Client: How does the starting design sit on its target, the Obg domain of the GTPase Obg from Desulfotalea psychrophila?

Target: MAFVDEAKFFVKAGDGGNGCVSFRREKFVPKGGPNGGDGGKGGDVIMVASSKVQSLIDFRYRSHFKAERGVHGQGRDMHGRGGKDCYMDIPVGSVVKDSETGRVLADLSEEGEEFVVAQGGSGGMGNPHFSSGSNRTPRVATKGKLGEEKWLLIELKLM

Starting minibinder: MKIDVVLYDEDGDEQEAEVWLPDGASDEEIIDIIYEIAKKIWKDDDLEWLKENFAIERDGNTYTVFKR

Computed backbone of the complex, before any changes:
């Protein structure tokens, strides 16, 4: 006899941190060069097939899974730290679908198999990336990119 | 003077930048600066190709770069 256990939940990967606009400040040097740090990458949401998880019942109590945001860059070349990944243990044999499109994203058939279900956003560039011969003091930085977010459906066939 | 620049590459991927300009910069100067920024972000060494293939539209203090 076969039946399907299923759960719907929301995943949000971390946003990337912003790059920084900053300049070296030294005594007797009126125009210091750029030293803004890059932003850190946001954390991923990662599913892991685990034989220790035998049903989707626990997901009825936790419907949102969020990875950590990347830290913004700072002056003095201080790059932001990456955000921590969010790991989700799901039963071996789970089929993961995008809830909005119905498409199958992964079929996690082996113990320890990992799937990045939502990618963290890349960190932004600090102002040193924008230096050139014509612009040695760039006042430009990029923002971190948003992390992915999705509503997901997990199905598990029990025999 | 601060402007926001939103860039879409050929694949439609979005990148945002913040740019601080001298007061009184002309629109033509701003547009030239934005193409230079796009060159750096996309690591493209052909500025003339970028100008031919990408347009810039202004809405207030936001400039949007996109494929023509």
């Amino acid at each position: 006899m076969a039946f399907v256990d299923e759960a719907k939940f929301f995943v949000k990967a971390g946003d990337g941190g912003n790059g920084c606009v900053s300049f070296r400040r030294e005594k007797f040097v009126p125009k210091g060069g750029p030293n803004g740090g890059d932003g850190g990458k946001g954390g991923d949401v990662i599913m892991v097939a685990s034989s220790k998880v035998q049903s989707l019942i626990d997901f009825r109590y936790r419907s949102h899974f969020k990875a950590e945001r990347g830290v913004h860059g700072q002056g003095r070349d201080m790059h932001g730290r990456g955000g921590k990944d969010c790991y989700m243990d799901i039963p071996v044999g789970s089929v993961v679908k995008d809830s909005e499109t119905g498409r199958v994203l992964a079929d996690l058939s082996e113990e320890g198999e990992e799937f990045v279900v939502a990618q963290g956003g890349s960190g932004g560039m600090g102002n040193p990336h924008f230096s050139s011969g014509s612009n040695r003091t760039p006042r430009v930085a990029t923002k971190g990119k948003l992390g992915e977010e999705k509503w997901l459906l997990i199905e598990l066939k029990l025999m | 003077m601060k402007i926001d620049v939103v860039l879409y590459d050929e694949d439609g991927d979005e990148q945002e930048a913040e740019v601080w300009l001298p007061d009184g910069a002309s629109d033509e100067e701003i547009i030239d600066i934005i193409y230079e920024i796009a060159k750096k972000i996309w690591k493209d060494d052909d500025l003339e190709w970028l100008k031919e293939n990408f347009a810039i539209e202004r809405d207030g203090n936001t400039y949007t770069v996109f494929k023509r």

Consultant: Every structure and binding effect I describe is computed, not measured. The binder's second strand runs alongside the target, with E16, E18 and W20 making backbone hydrogen bonds to target K143, A141 and R139. On that strand, Q15 and A17 rest against target T142, and V19 against target V140. From the binder's first helix, I37, K40 and I41 gather around target F130.

Client: Does predicted binding rise after Q15N+V19Q?

Consultant: No, it falls steeply. Binder Q15 originally touches target T142 and hydrogen-bonds to the backbone of target K143, while V19 gives a nonpolar contact. Asparagine shortens the first side chain and glutamine makes the second polar, but the variant has no reliable placement on the target, so I can't say which contact gives way.

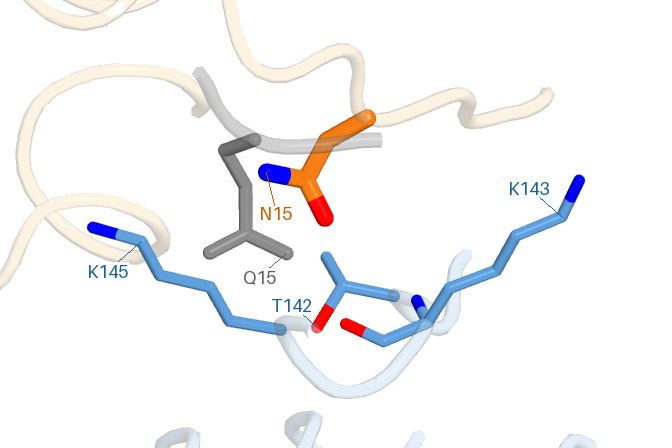
Q15N near target T142, K143 and K145, with the old side chain gray, the new one orange and target residues blue. Throughout, dashed lines are the polar contacts of just the one model drawn; the description keeps to bonds found in a majority of the models.

Client: If the E16Y+I37F variant were made, would it be expected to lose grip?

Consultant: Yes, its modelled grip would loosen greatly, and its position becomes uncertain. Tyrosine cannot reproduce binder E16's salt bridge with target K143, and phenylalanine adds bulk where I37 meets target F130 and V140. Either could be responsible.

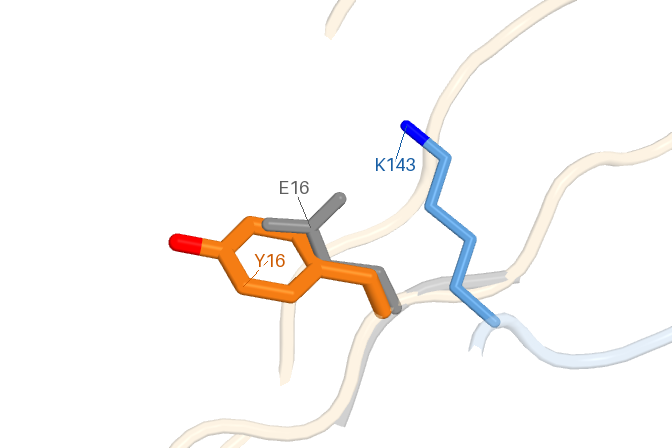
E16Y beside target K143.

Client: Does V19Q+K40V gain or lose affinity compared with the running best?

Consultant: It gains predicted affinity and becomes the running best. Binder Q19 keeps valine's contact with target V140 and adds a hydrogen bond to the backbone of target R139. V40 gives up lysine's bond to the backbone of target S131, but lies against target H129 as well as F130, rings that plausibly suit a nonpolar neighbour. The credit can't be divided, though V19Q is evidently tolerable here, which casts suspicion on Q15N in the earlier pairing.

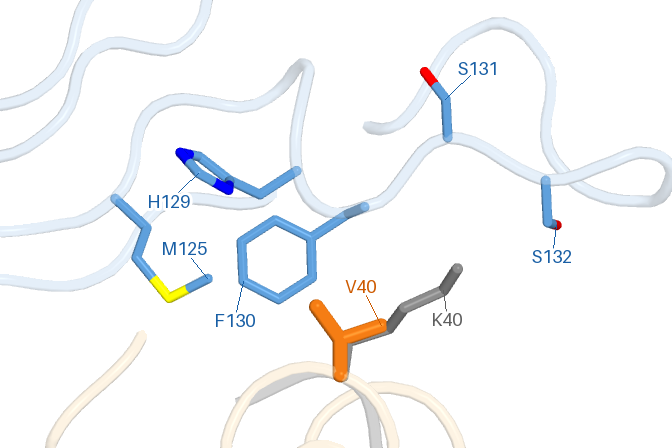
K40V among target M125, H129, F130, S131 and S132.

Client: Assume A17M+Q19I were introduced. Is binding predicted to drop?

Consultant: Yes, and by a lot. Binder I19 still touches target V140, but has no polar group to bond with the R139 backbone. M17 meets target T142 just as alanine does, so its extra bulk finds no new partner. The lost bond, crowding or both may explain the drop.

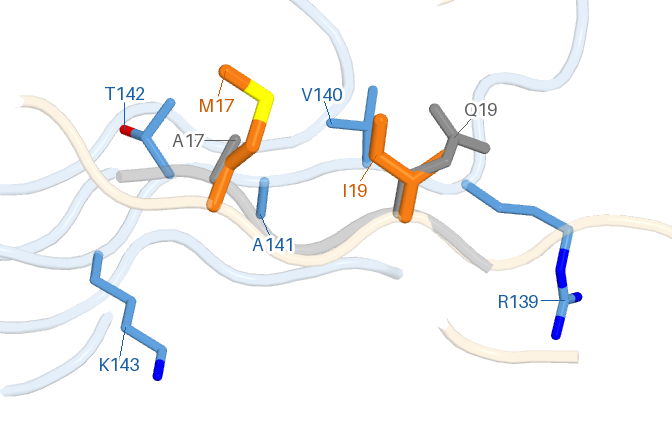
A17M+Q19I along target R139 to K143.

Client: What is the expected outcome of E18D+W20D?

Consultant: Binding is likely impaired relative to the running best. Both positions keep their backbone bonds, but the shorter D18 loses contact with target K143, and D20 loses tryptophan's contact with target V21. D20 does form a salt bridge with target R139, which apparently cannot make up for the surface left uncovered.

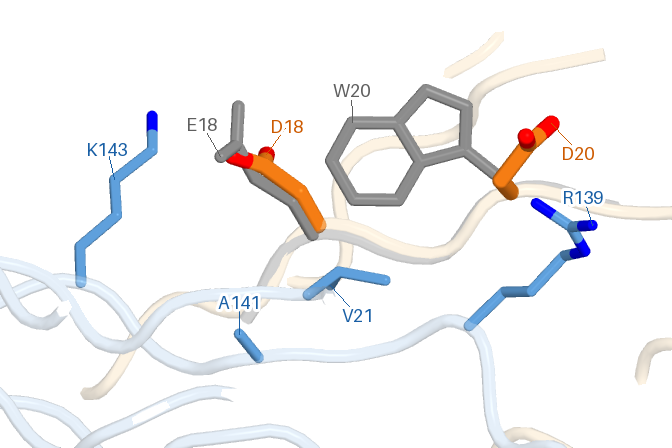
E18D+W20D with target V21, R139, A141 and K143.

Client: True or false: Q19Y+I41L would favor binding in the model.

Consultant: False; it is predicted to disfavor binding strongly. Binder Y19 leans on target R139 and V140 but lacks glutamine's hydrogen bond. L41 keeps target T142 while trading F130 for M125, so even an isomer of isoleucine fits differently. Binder Q15 also loses its bond to the K143 backbone, suggesting a disturbance that spreads along the strand.

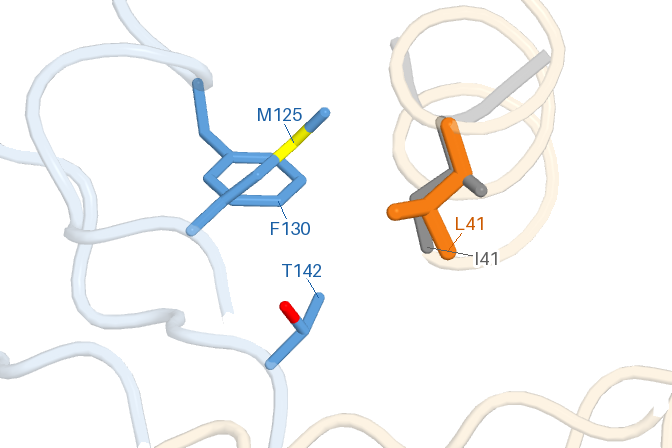
I41L with target M125, F130 and T142.

Client: Does computed binding rise after E14K+E18I?

Consultant: Yes, it rises, and both mutations join the running best. Binder position 14 only grazes target K145, with either residue. I18 retains the backbone bond to target A141 and the contact with K143. Since the partners are unchanged, they don't explain the gain. Isoleucine may help because it favors strands and suits the hydrocarbon stem of a lysine, but that is an inference.

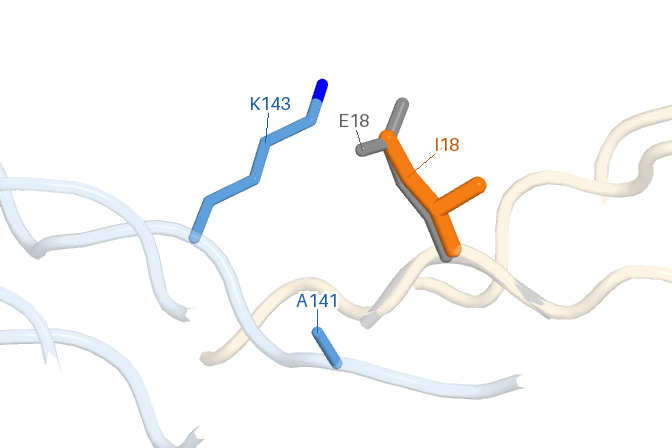
E18I with target A141 and K143.

Client: Would a Q15T+D44E variant be expected to lose grip?

Consultant: No, its predicted grip would tighten, so both mutations are carried forward. In the running best, binder Q15 bonds to the backbone of target K143; T15 instead nestles against target T142. Threonine is branched close to the backbone and suits strands, which might explain why it fares differently from asparagine. Loop position 44 has no lasting target contact before or after, although an indirect contribution remains possible.

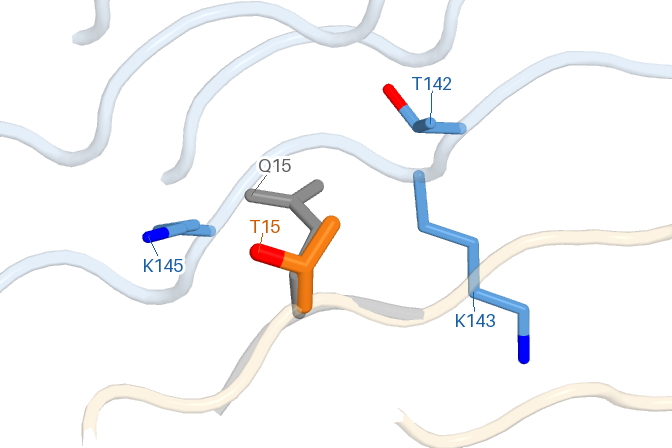
Q15T near target T142, K143 and K145.

Client: Does E16Y+A17N gain or lose affinity?

Consultant: It loses a great deal of predicted affinity. No dependable bound arrangement emerges, so the new contacts are unknown. The mutations remove the charge that pairs with target K143 and put a larger, polar group where binder A17 meets target T142.

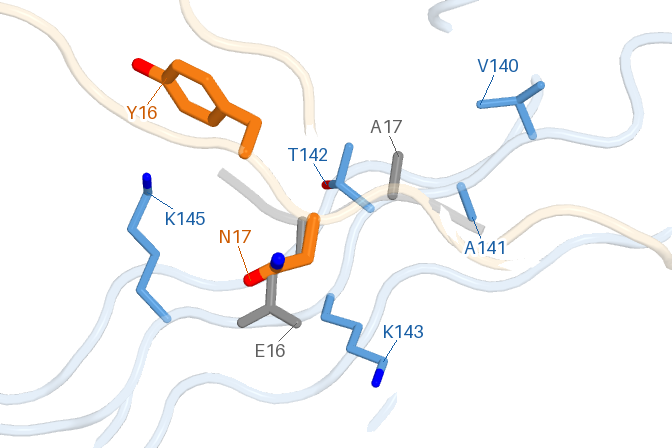
E16Y+A17N along target V140 to K143, with K145.

Client: Assume E28D+L50V were introduced. Is binding predicted to drop?

Consultant: No, it's predicted to stay about level, and the running best stands. These positions, in the binder's first and second helices, make no persistent contact with the target in either form. That probably explains why shortening them matters so little.

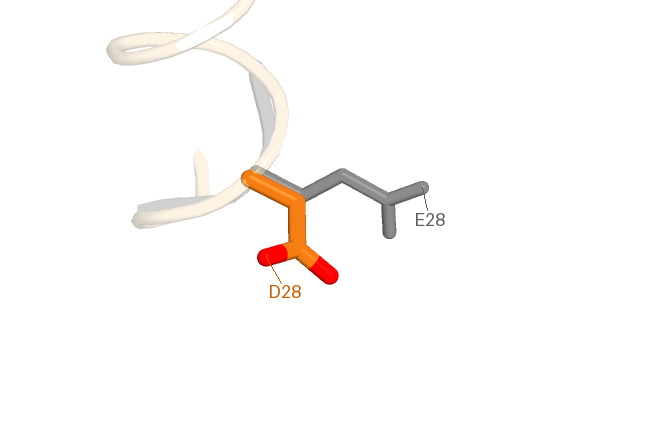
E28D, with no target residue close enough to be drawn.

Client: What is the expected outcome of E28D+I37V?

Consultant: Binding is likely comparable to the running best, so neither mutation is kept. Binder position 28 again stays clear of the interface. I37 now touches only target V140, and valine preserves that contact, suggesting that a slightly smaller branched side chain is enough.

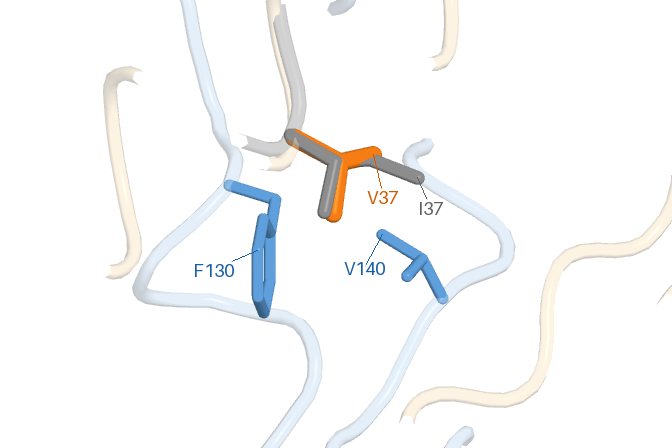
I37V with target F130 and V140.

Client: True or false: A17Q+V40P would favor binding in the model.

Consultant: False; predicted binding suffers badly, and the binder cannot be placed with confidence. Glutamine demands more room than binder A17 occupies beside target T142. Proline lacks the backbone hydrogen that a helix uses for bonding, and could distort the stretch holding V40 against target H129 and F130. Both explanations are tentative.

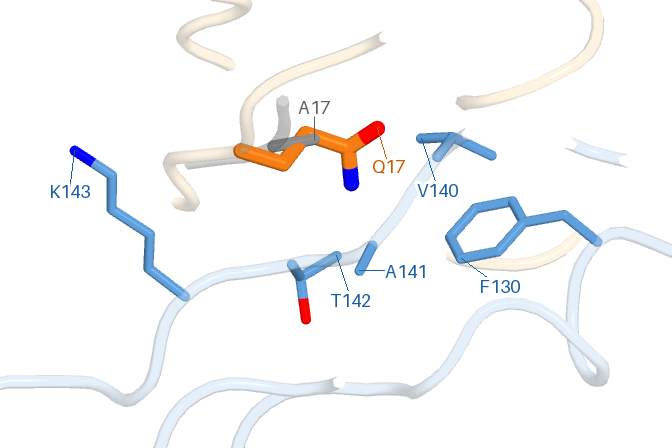
A17Q, laid onto the earlier design's pose, with target F130 and V140 to K143.

Client: Does predicted binding rise after E16Y+A17L?

Consultant: No, it falls sharply. Binder Y16 keeps its backbone bond and contact with target K143, but the salt bridge is gone. L17 reaches target V140 as well as T142, and binder I37 picks up target F130. Meanwhile, binder I18 loses both its bond to target A141 and its contact with K143, and W20 leaves target V21. Leucine may be wedging the strands apart, though tyrosine could share the blame.

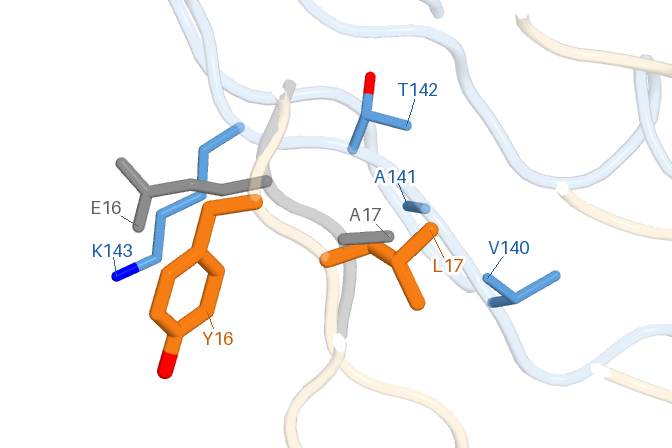
E16Y+A17L along target V140 to K143.

Client: Would a W20I+I37F variant be expected to lose grip?

Consultant: Yes, its computed grip would loosen considerably. Binder I20 keeps the backbone bond and contact with target R139 but, like aspartate, misses target V21. F37 touches target F130 in addition to V140, yet both variants containing it fare poorly. I infer that tryptophan's breadth is useful at 20, while a ring may be too bulky at 37.

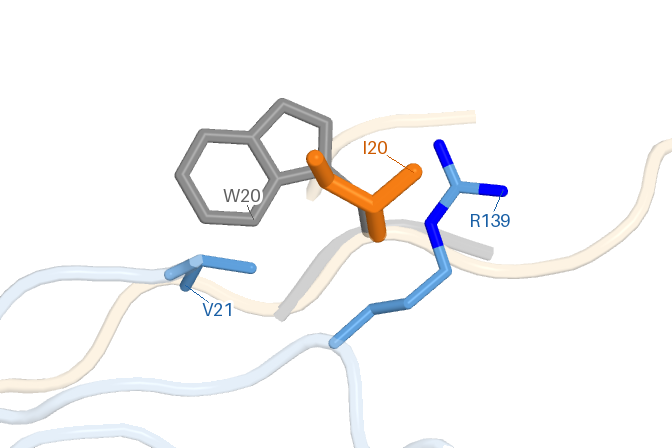
W20I with target V21 and R139.

Client: Does Q19N+I41V gain or lose affinity?

Consultant: It loses predicted affinity by a wide margin. Each side chain is one carbon shorter. Binder N19 still touches target V140, but its amide no longer bonds to the R139 backbone. V41 keeps target F130 and loses T142. Reach seems to matter, although the pairing hides how much each position costs.

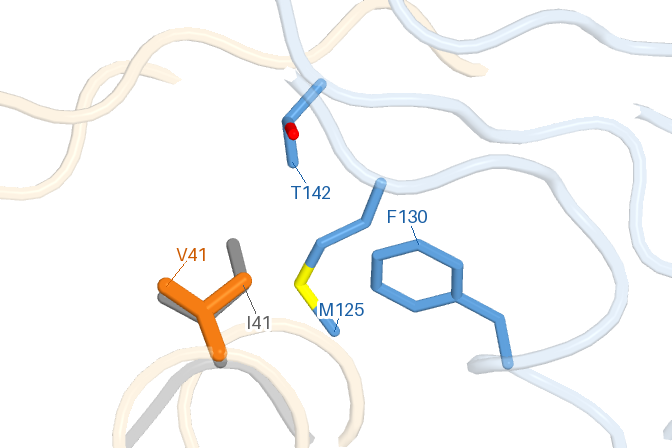
I41V with target M125, F130 and T142.

Client: Assume D13E+I18A were introduced. Is binding predicted to drop?

Consultant: Yes, it's predicted to drop. In the running best, binder D13 forms a salt bridge with target K145, which E13 fails to maintain despite having the same charge. A18 retains the backbone bond to target A141 but loses contact with K143. Both losses could contribute.

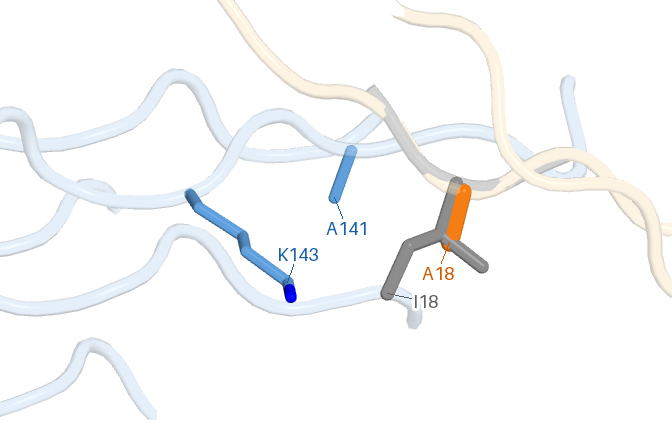
I18A with target A141 and K143.

Client: What is the expected outcome of I18R+Q19E?

Consultant: Binding is likely to be severely impaired. Binder R18 keeps the backbone bond to target A141 but brings positive charge close to target K143, where repulsion is plausible. E19 stays against target V140 and loses the bond to the R139 backbone, perhaps because charged glutamate cannot donate a hydrogen bond as glutamine's amide can.

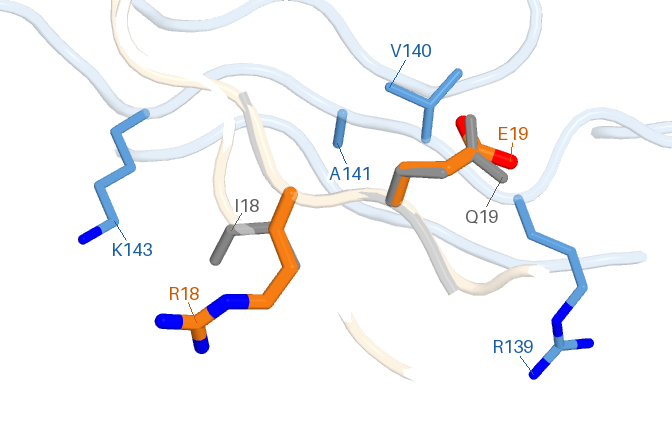
I18R+Q19E with target R139, V140, A141 and K143.

Client: Which design is best overall?

Consultant: The one carrying E14K+Q15T+E18I+V19Q+K40V+D44E. Its predicted binding is far better than the starting design's, and its interface is modelled with confidence.

Final sequence: MKIDVVLYDEDGDKTEAIQWLPDGASDEEIIDIIYEIAKVIWKEDDLEWLKENFAIERDGNTYTVFKR

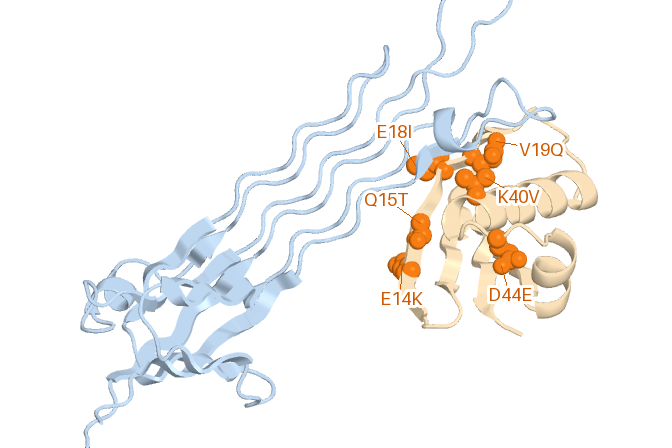
The whole final complex, with the target pale blue, the binder pale orange and side chains that differ from the start as orange spheres.

Client: What does this target want from a binder?

Consultant: The predictions favor a strand whose backbone bonds run along target R139 to K145, supported by a helix against the target's H129 and F130. Mutations come in pairs here, so individual preferences are inferences.

On the binder's strand, they favor D13 and E16 as acidic partners for target K145 and K143, with threonine at 15 and a small alanine at 17 against target T142. Position 18 does best with isoleucine against target K143. Position 19 favors glutamine, which both touches target V140 and bonds to the R139 backbone, and position 20 favors tryptophan, spanning target V21 and R139.

On the binder's helix, they favor branched nonpolar residues: isoleucine or valine at 37 for target V140, valine at 40 for H129 and F130, and isoleucine at 41 to bridge F130 and T142.

The changes to avoid, going by the predictions, are enlarging binder position 17, losing the acid at 16, placing a very short or positive side chain at 18, giving up Q19's hydrogen bond, shrinking W20, and putting a ring at 37 or proline at 40.